Designing a nanobody against a Paenibacillus DUF3221 protein

The target is a DUF3221 domain-containing protein from Paenibacillus, and the sequence shown may be just one domain of it.

Target sequence: MKIFALLLTVLLTFSGCSSMESEGGAQRTEIIGNVTAEQLLAREPGADIFQWEGLVYLNAEEIEWVQEEELEPGDLVGTIQQVYEQNRPFVDGMATVLPEGTEIYESKPHLGPILLAKKGDTYIKYLALIEG

Starting nanobody (VHH), 124 residues: QVQLQQSGGGLVQAGGSLRLSCAASGRISNVNAFGWFRQAPGKEREFVGGIWWRFDFPTYADSVRGRFTISRDDAKATVYLQMNSLKPEDTAVYYCATSSSLLGLGNRELYDIWGQGTQVTVSS

Here is the predicted structure of the unmutated complex.
Amino acid sequence: MKIFALLLTVLLTFSGCSSMESEGGAQRTEIIGNVTAEQLLAREPGADIFQWEGLVYLNAEEIEWVQEEELEPGDLVGTIQQVYEQNRPFVDGMATVLPEGTEIYESKPHLGPILLAKKGDTYIKYLALIEG
Amino acid sequence: QVQLQQSGGGLVQAGGSLRLSCAASGRISNVNAFGWFRQAPGKEREFVGGIWWRFDFPTYADSVRGRFTISRDDAKATVYLQMNSLKPEDTAVYYCATSSSLLGLGNRELYDIWGQGTQVTVSS
């Protein structure tokens, strides 16, 4: 696995709110709640992800049980709105690899947290990274 | 078919430390998460902590956060639970488990292969 592009996010927070910082001083690698795109990209800068409705979706081509599912596109749920660039917060509709305009569909049969991204005449399965 | 072999455990005094190991073998290509659970007598099996394998993202139950640490060894397909500052309330049988799901590390129902369990006893 190659790590491509250096993805350094420089967050210039305009401070006003300091109340959230006190407990994380010894935080090393723990994830609390669902993983964020920023956390995932810090570990794997070349990851193929997009964010939708607050969840990070990961390209599932390397996830065997997902690939074994016989899925077809269901309803269109939206399109990729922009490609991720350093210096910006990762927001819904943003993707690291999928181009702007890529259509995103629910799976059929509906299989939990899987969405399908249209690529020409085929679909790429993406799996939501849900902590619980 | 994945097999899990647990090791470690035993008797320790309160404030002490133990390290548990869980080694996976067999068809491990479908293992996407490891979880640690524990079960005290008369109670349901509860989540202790887990790790998404690919990204090395650990998470912990509130009752152990700051005291327990999960780490991994990719080459051996092994996950470790370092338990520090042990309390009598940590006394339980500890289980490791694996999941192919990548969904909810704390969701016991998503774990399909379970280790044999190891007793941890913390005396006061």

The site spans target loop residues 28–32, 113 and 129–131, helical residues including L40, R43 and W65, and strand residues including L58 and L127. Numbering is sequential along each chain, not by an antibody scheme. All structures and binding effects here are inferred by computation, not observed in experiments. Each variant is compared with the template, the best design so far.

1. Q: What does P58T in the binder's CDR2 do? A: Computed binding goes up sharply, and this variant becomes the template. The starting design has no reliable docked position, whereas T58 rests against target R28 and forms backbone-to-backbone hydrogen bonds with target T29 and I31. Proline lacks a backbone NH and restricts the chain's shape, so replacing it probably lets CDR2 pair with this loop.

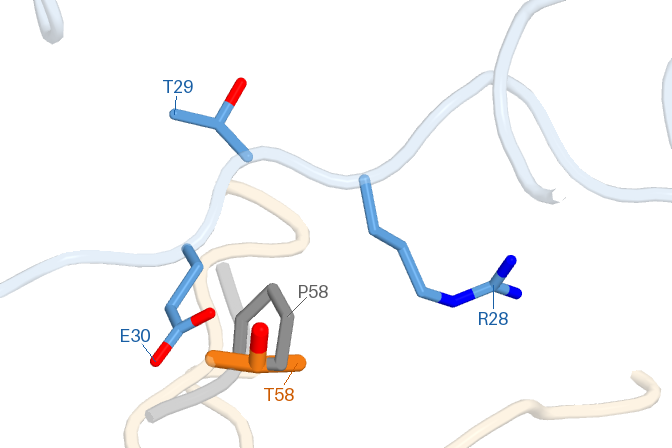
P58T near target R28, T29 and E30, with the earlier binder overlaid on the variant's pose, the old side chain gray, the new one orange and target residues blue. Only one of the repeated predictions is pictured each time, with dashes for its possible hydrogen bonds; only those that persist from model to model count as bonds in the text.

2. Q: How does L103I in CDR3 fare? A: It ranks better and is carried forward. Leucine lies against target W65, P113 and L127; isoleucine keeps P113 and L127 but trades W65 for I130. The two are equally large and both nonpolar, so the gain probably reflects how the earlier branch in isoleucine fits this hydrophobic patch.

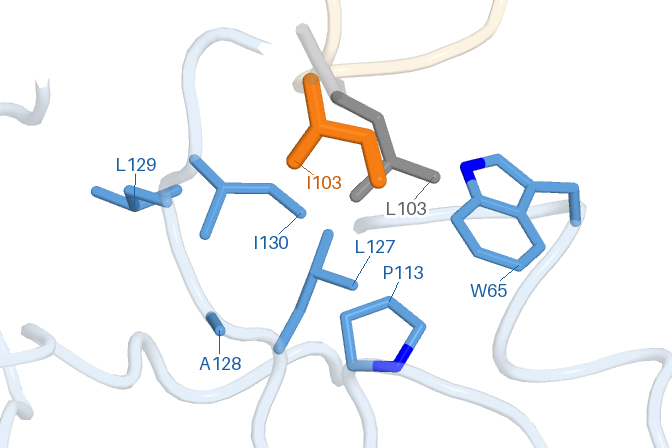
L103I with target W65, P113 and L127 through I130.

3. Q: What happens with N32Q/F57S, in CDR1 and CDR2? A: The variant ranks far worse and is dropped. It can no longer be placed on the target with confidence. Binder N32 only grazes target I63, while F57 nestles among target T29, I31, V35, Q39, L40 and R43. Losing the ring is the likelier cause, but this pair cannot separate the substitutions.

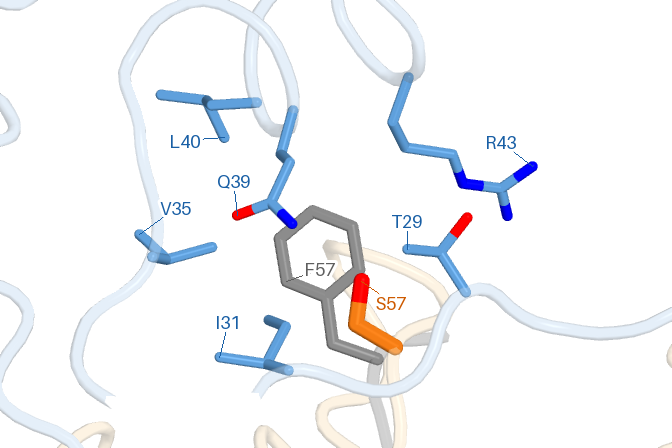
F57S with target T29, I31, V35, Q39, L40 and R43.

4. Q: And F55W in CDR2? A: This is expected to be a stronger binder, and it becomes the template. Like phenylalanine, tryptophan touches target L40 and L58 and keeps a hydrogen bond involving the backbone with R43. It also presses against target R43 and L129, and hydrogen-bonds to E44. A larger ring with an NH donor plausibly suits a nonpolar surface edged by an acid. Elsewhere, binder W52 and L105 gain contact with target I31 and E131 respectively, while binder R72 leaves target R28.

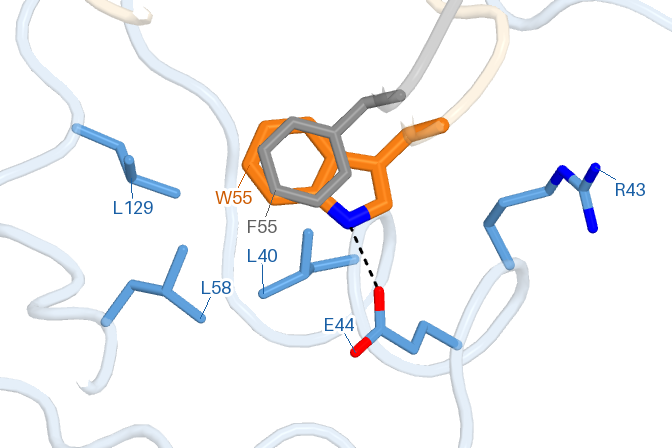
F55W with target L40, R43, E44, L58 and L129.

5. Q: What comes of D56T/I103V, in CDR2 and CDR3? A: Computed binding goes down, so the template stays. Threonine gives up the salt bridge from binder D56 to target R28, though it gains a backbone hydrogen bond with target T29. In the template, I103 reaches target P113, L127, L129 and I130; the smaller valine holds only L127. Either loss could be responsible.

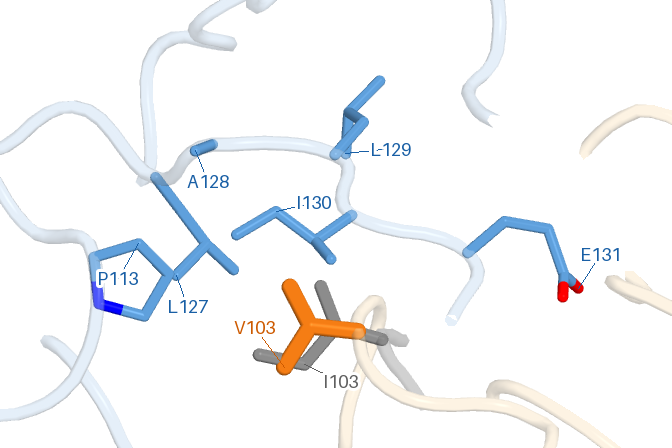
I103V with target P113 and L127 through E131.

6. Q: Does G106N in CDR3 change anything? A: The ranking is about the same, and G106 stays. Glycine only brushes target E131, and asparagine only brushes E131 and G132. Binder T59 and G104 gain hydrogen bonds to E131 while L105 loses its contacts there, an exchange that seems to balance out.

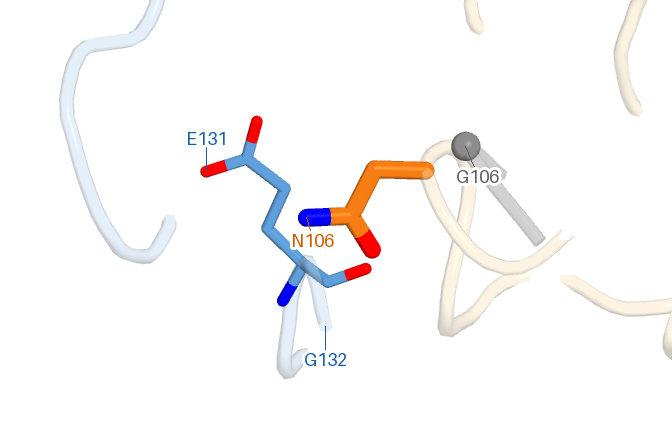
G106N with target E131 and G132.

7. Q: What about R54F in CDR2? A: Computed binding is essentially unchanged, and the template is kept. Arginine forms a salt bridge with target E44, whereas phenylalanine makes no lasting contact with the target. That bridge therefore appears dispensable.

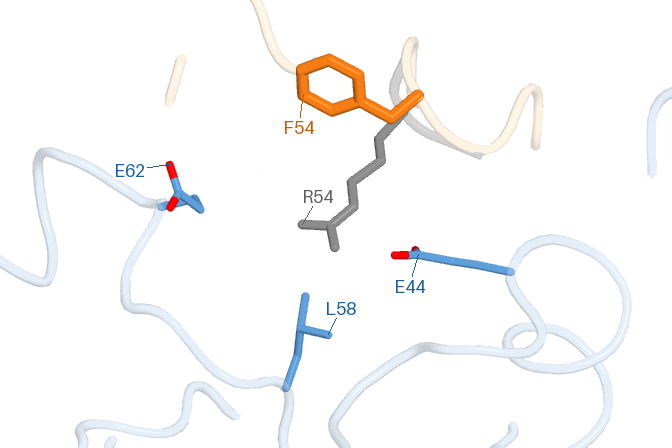
R54F with target E44, L58 and E62.

8. Q: Where does W52Y in CDR2 leave us? A: It ranks about level with the template and is not adopted. Tryptophan touches target I31, V35 and E131. Tyrosine keeps only E131 but adds a hydrogen bond to it, perhaps offsetting the lost nonpolar contact. Binder D56 also gains a backbone bond with target T29, while L105 stops leaning on E131.

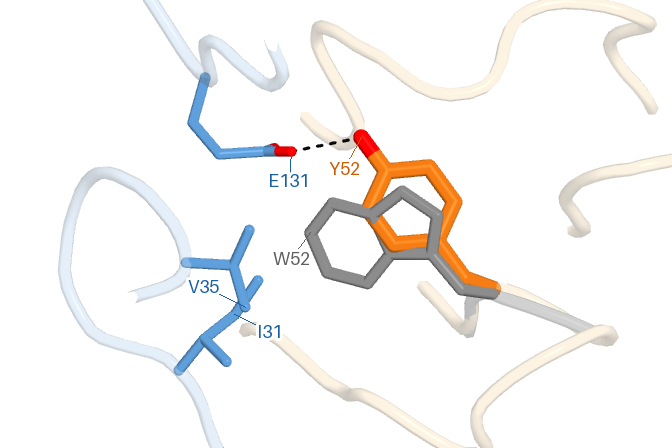
W52Y with target I31, V35 and E131.

9. Q: What does F57S do on its own? A: The variant is expected to be a far weaker binder and is discarded. Serine is small and polar, a poor stand-in for the ring between target I31, V35, L40 and their neighbors, and again no dependable pose emerges. This substitution is enough to undo the modelled complex without N32Q, suggesting that F57 is an anchor.

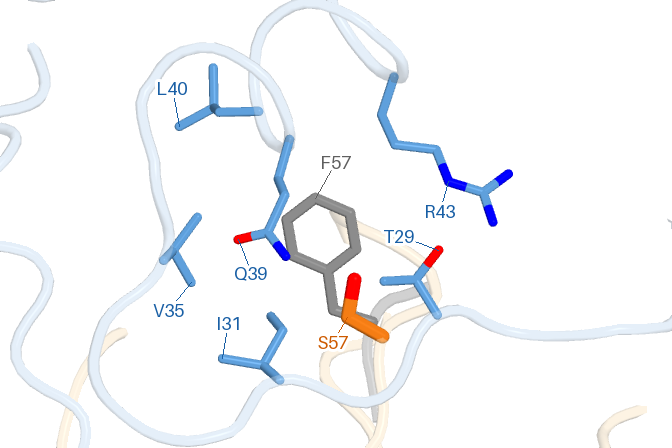
F57S beside target T29, I31, V35, Q39, L40 and R43.

10. Q: How does D56S in CDR2 compare? A: It ranks worse, so D56 remains. Serine still touches target R28 and gains a backbone bond with target T29, but it cannot form the salt bridge. Binder W52 also loses target I31, and I103 loses target L129. With position 56 now changed alone, the missing negative charge is a reasonable suspect.

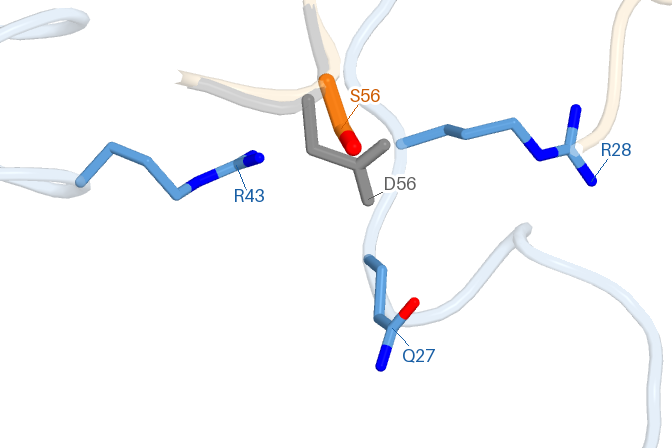
D56S with target Q27, R28 and R43.

11. Q: What is the effect of F57L? A: Computed binding goes down, and F57 is retained. Leucine keeps target T29, I31 and R43 but falls short of V35, Q39 and L40, despite a new hydrogen bond from binder T58 to the T29 backbone. The drop is milder than with serine, suggesting that nonpolar character helps but the ring's size and shape matter too.

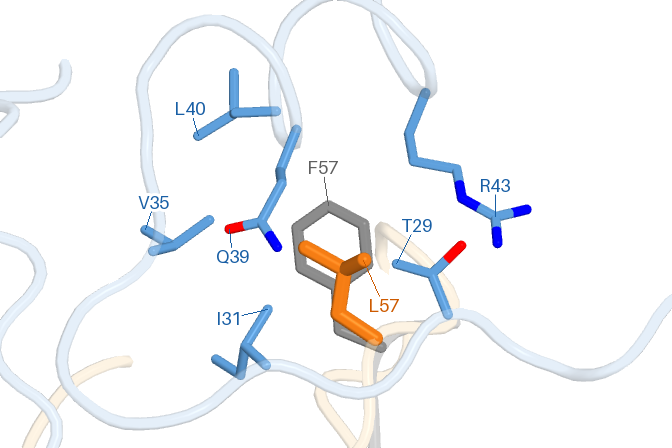
F57L with target T29, I31, V35, Q39, L40 and R43.

12. Q: How does R54H turn out? A: It ranks far worse and is set aside. Histidine replaces the salt bridge to target E44 with a hydrogen bond, while binder W55 loses its packing against target R43 and L105 its packing against E131. Since phenylalanine also loses the bridge without penalty, the bridge alone cannot be the reason. The contacts do not clearly explain so large a fall.

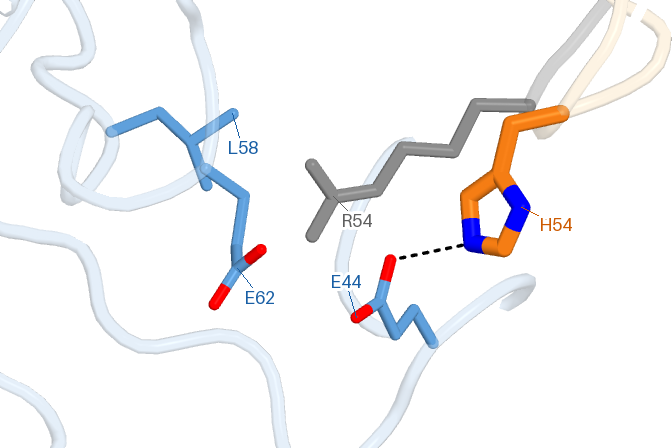
R54H with target E44, L58 and E62.

13. Q: What follows from S100D/L105I, both in CDR3? A: Computed binding goes up, and both substitutions enter the template. Binder S100 scarcely meets target W65, while D100 makes a hydrogen bond with it involving the backbone. I105 repeats leucine's packing and hydrogen bond with target E131, and binder W52 loses target V35. The new bond may help, but neither substitution is tested alone, so neither can take the credit.

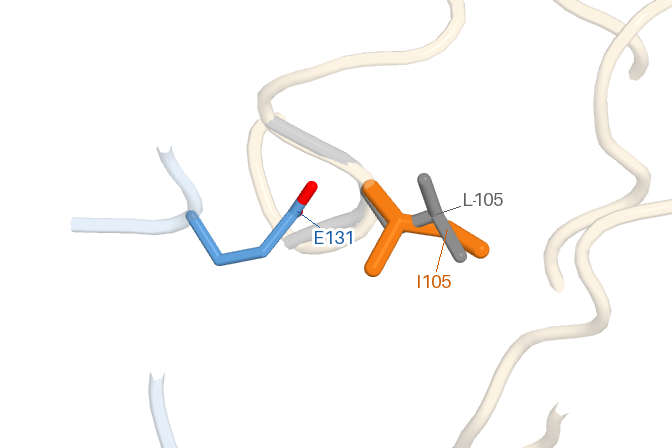
L105I with target E131.

14. Q: What does D56N do? A: This is expected to be a weaker binder, so the template stands. Asparagine is nearly aspartate's shape but uncharged. It gains hydrogen bonds with the target backbone at A26 and T29 and touches Q27, yet loses the salt bridge to R28. Binder G104 and I105 also lose hydrogen bonds to target E131. As with serine, the extra polar contacts do not seem to compensate for the charge.

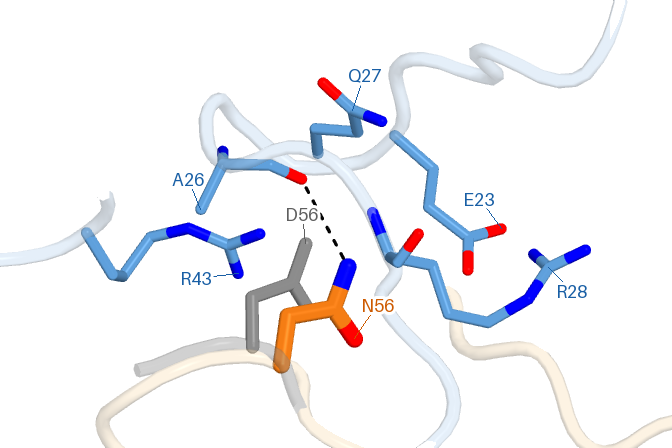
D56N with target E23, A26, Q27, R28 and R43.

15. Q: How does W55M/I103F, in CDR2 and CDR3, fare? A: Computed binding goes down steeply, and neither substitution is kept. Methionine retains the hydrogen bond with target R43 but loses tryptophan's packing and its bond to E44. F103 keeps target P113 and L127 and swaps L129 for W65, while binder S101, G104 and I105 lose hydrogen bonds to target W65 or E131. Both loops are disturbed, so the blame cannot be divided.

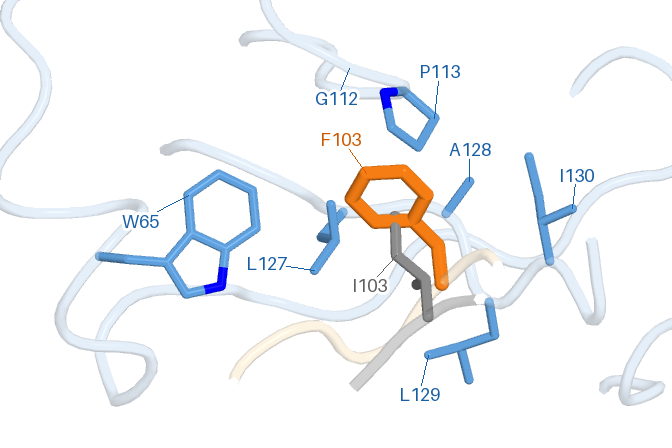
I103F with target W65, G112, P113 and L127 through I130.

16. Q: And D56E? A: It ranks about the same, and D56 stays. Glutamate touches target R28 without a salt bridge, and binder D100 and G104 lose hydrogen bonds to target W65 and I130 respectively. Since the neutral replacements tested alone rank worse, a negative charge near R28 may matter more than one exact bridge.

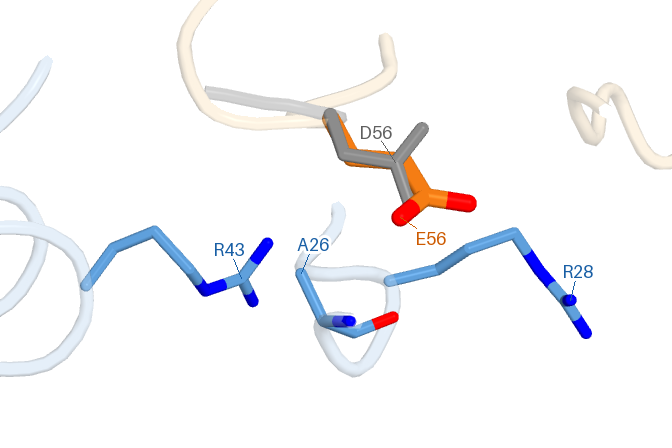
D56E with target A26, R28 and R43.

The best design overall is variant 13, carrying F55W/P58T/S100D/L103I/L105I. It ranks far better than the start, and its interface is predicted with confidence.

Final sequence: QVQLQQSGGGLVQAGGSLRLSCAASGRISNVNAFGWFRQAPGKEREFVGGIWWRWDFTTYADSVRGRFTISRDDAKATVYLQMNSLKPEDTAVYYCATSDSLIGIGNRELYDIWGQGTQVTVSS

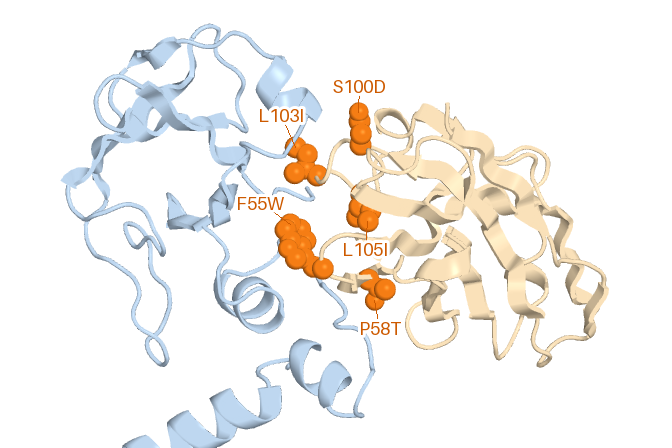
The whole final complex, with the target pale blue, the binder pale orange and side chains that differ from the start as orange spheres.

What does this target want from a binder? The predictions favor a CDR2 whose backbone pairs with target T29 and I31, with threonine rather than proline at binder position 58. Beside it they favor phenylalanine at 57, against target I31, V35 and L40; tryptophan at 55, spanning target L40, R43, E44, L58 and L129; and an acidic side chain at 56, near target R28. In CDR3 they favor isoleucine at 103 against target P113, L127 and L129, and D100 with I105 as a pair, in a loop that hydrogen-bonds to target W65, I130 and E131.

Tyrosine at binder position 52, phenylalanine at 54 and asparagine at 106 are tolerated without predicted gain. The predictions argue against serine or leucine at 57, serine or asparagine at 56, histidine at 54, and the combinations D56T/I103V and W55M/I103F.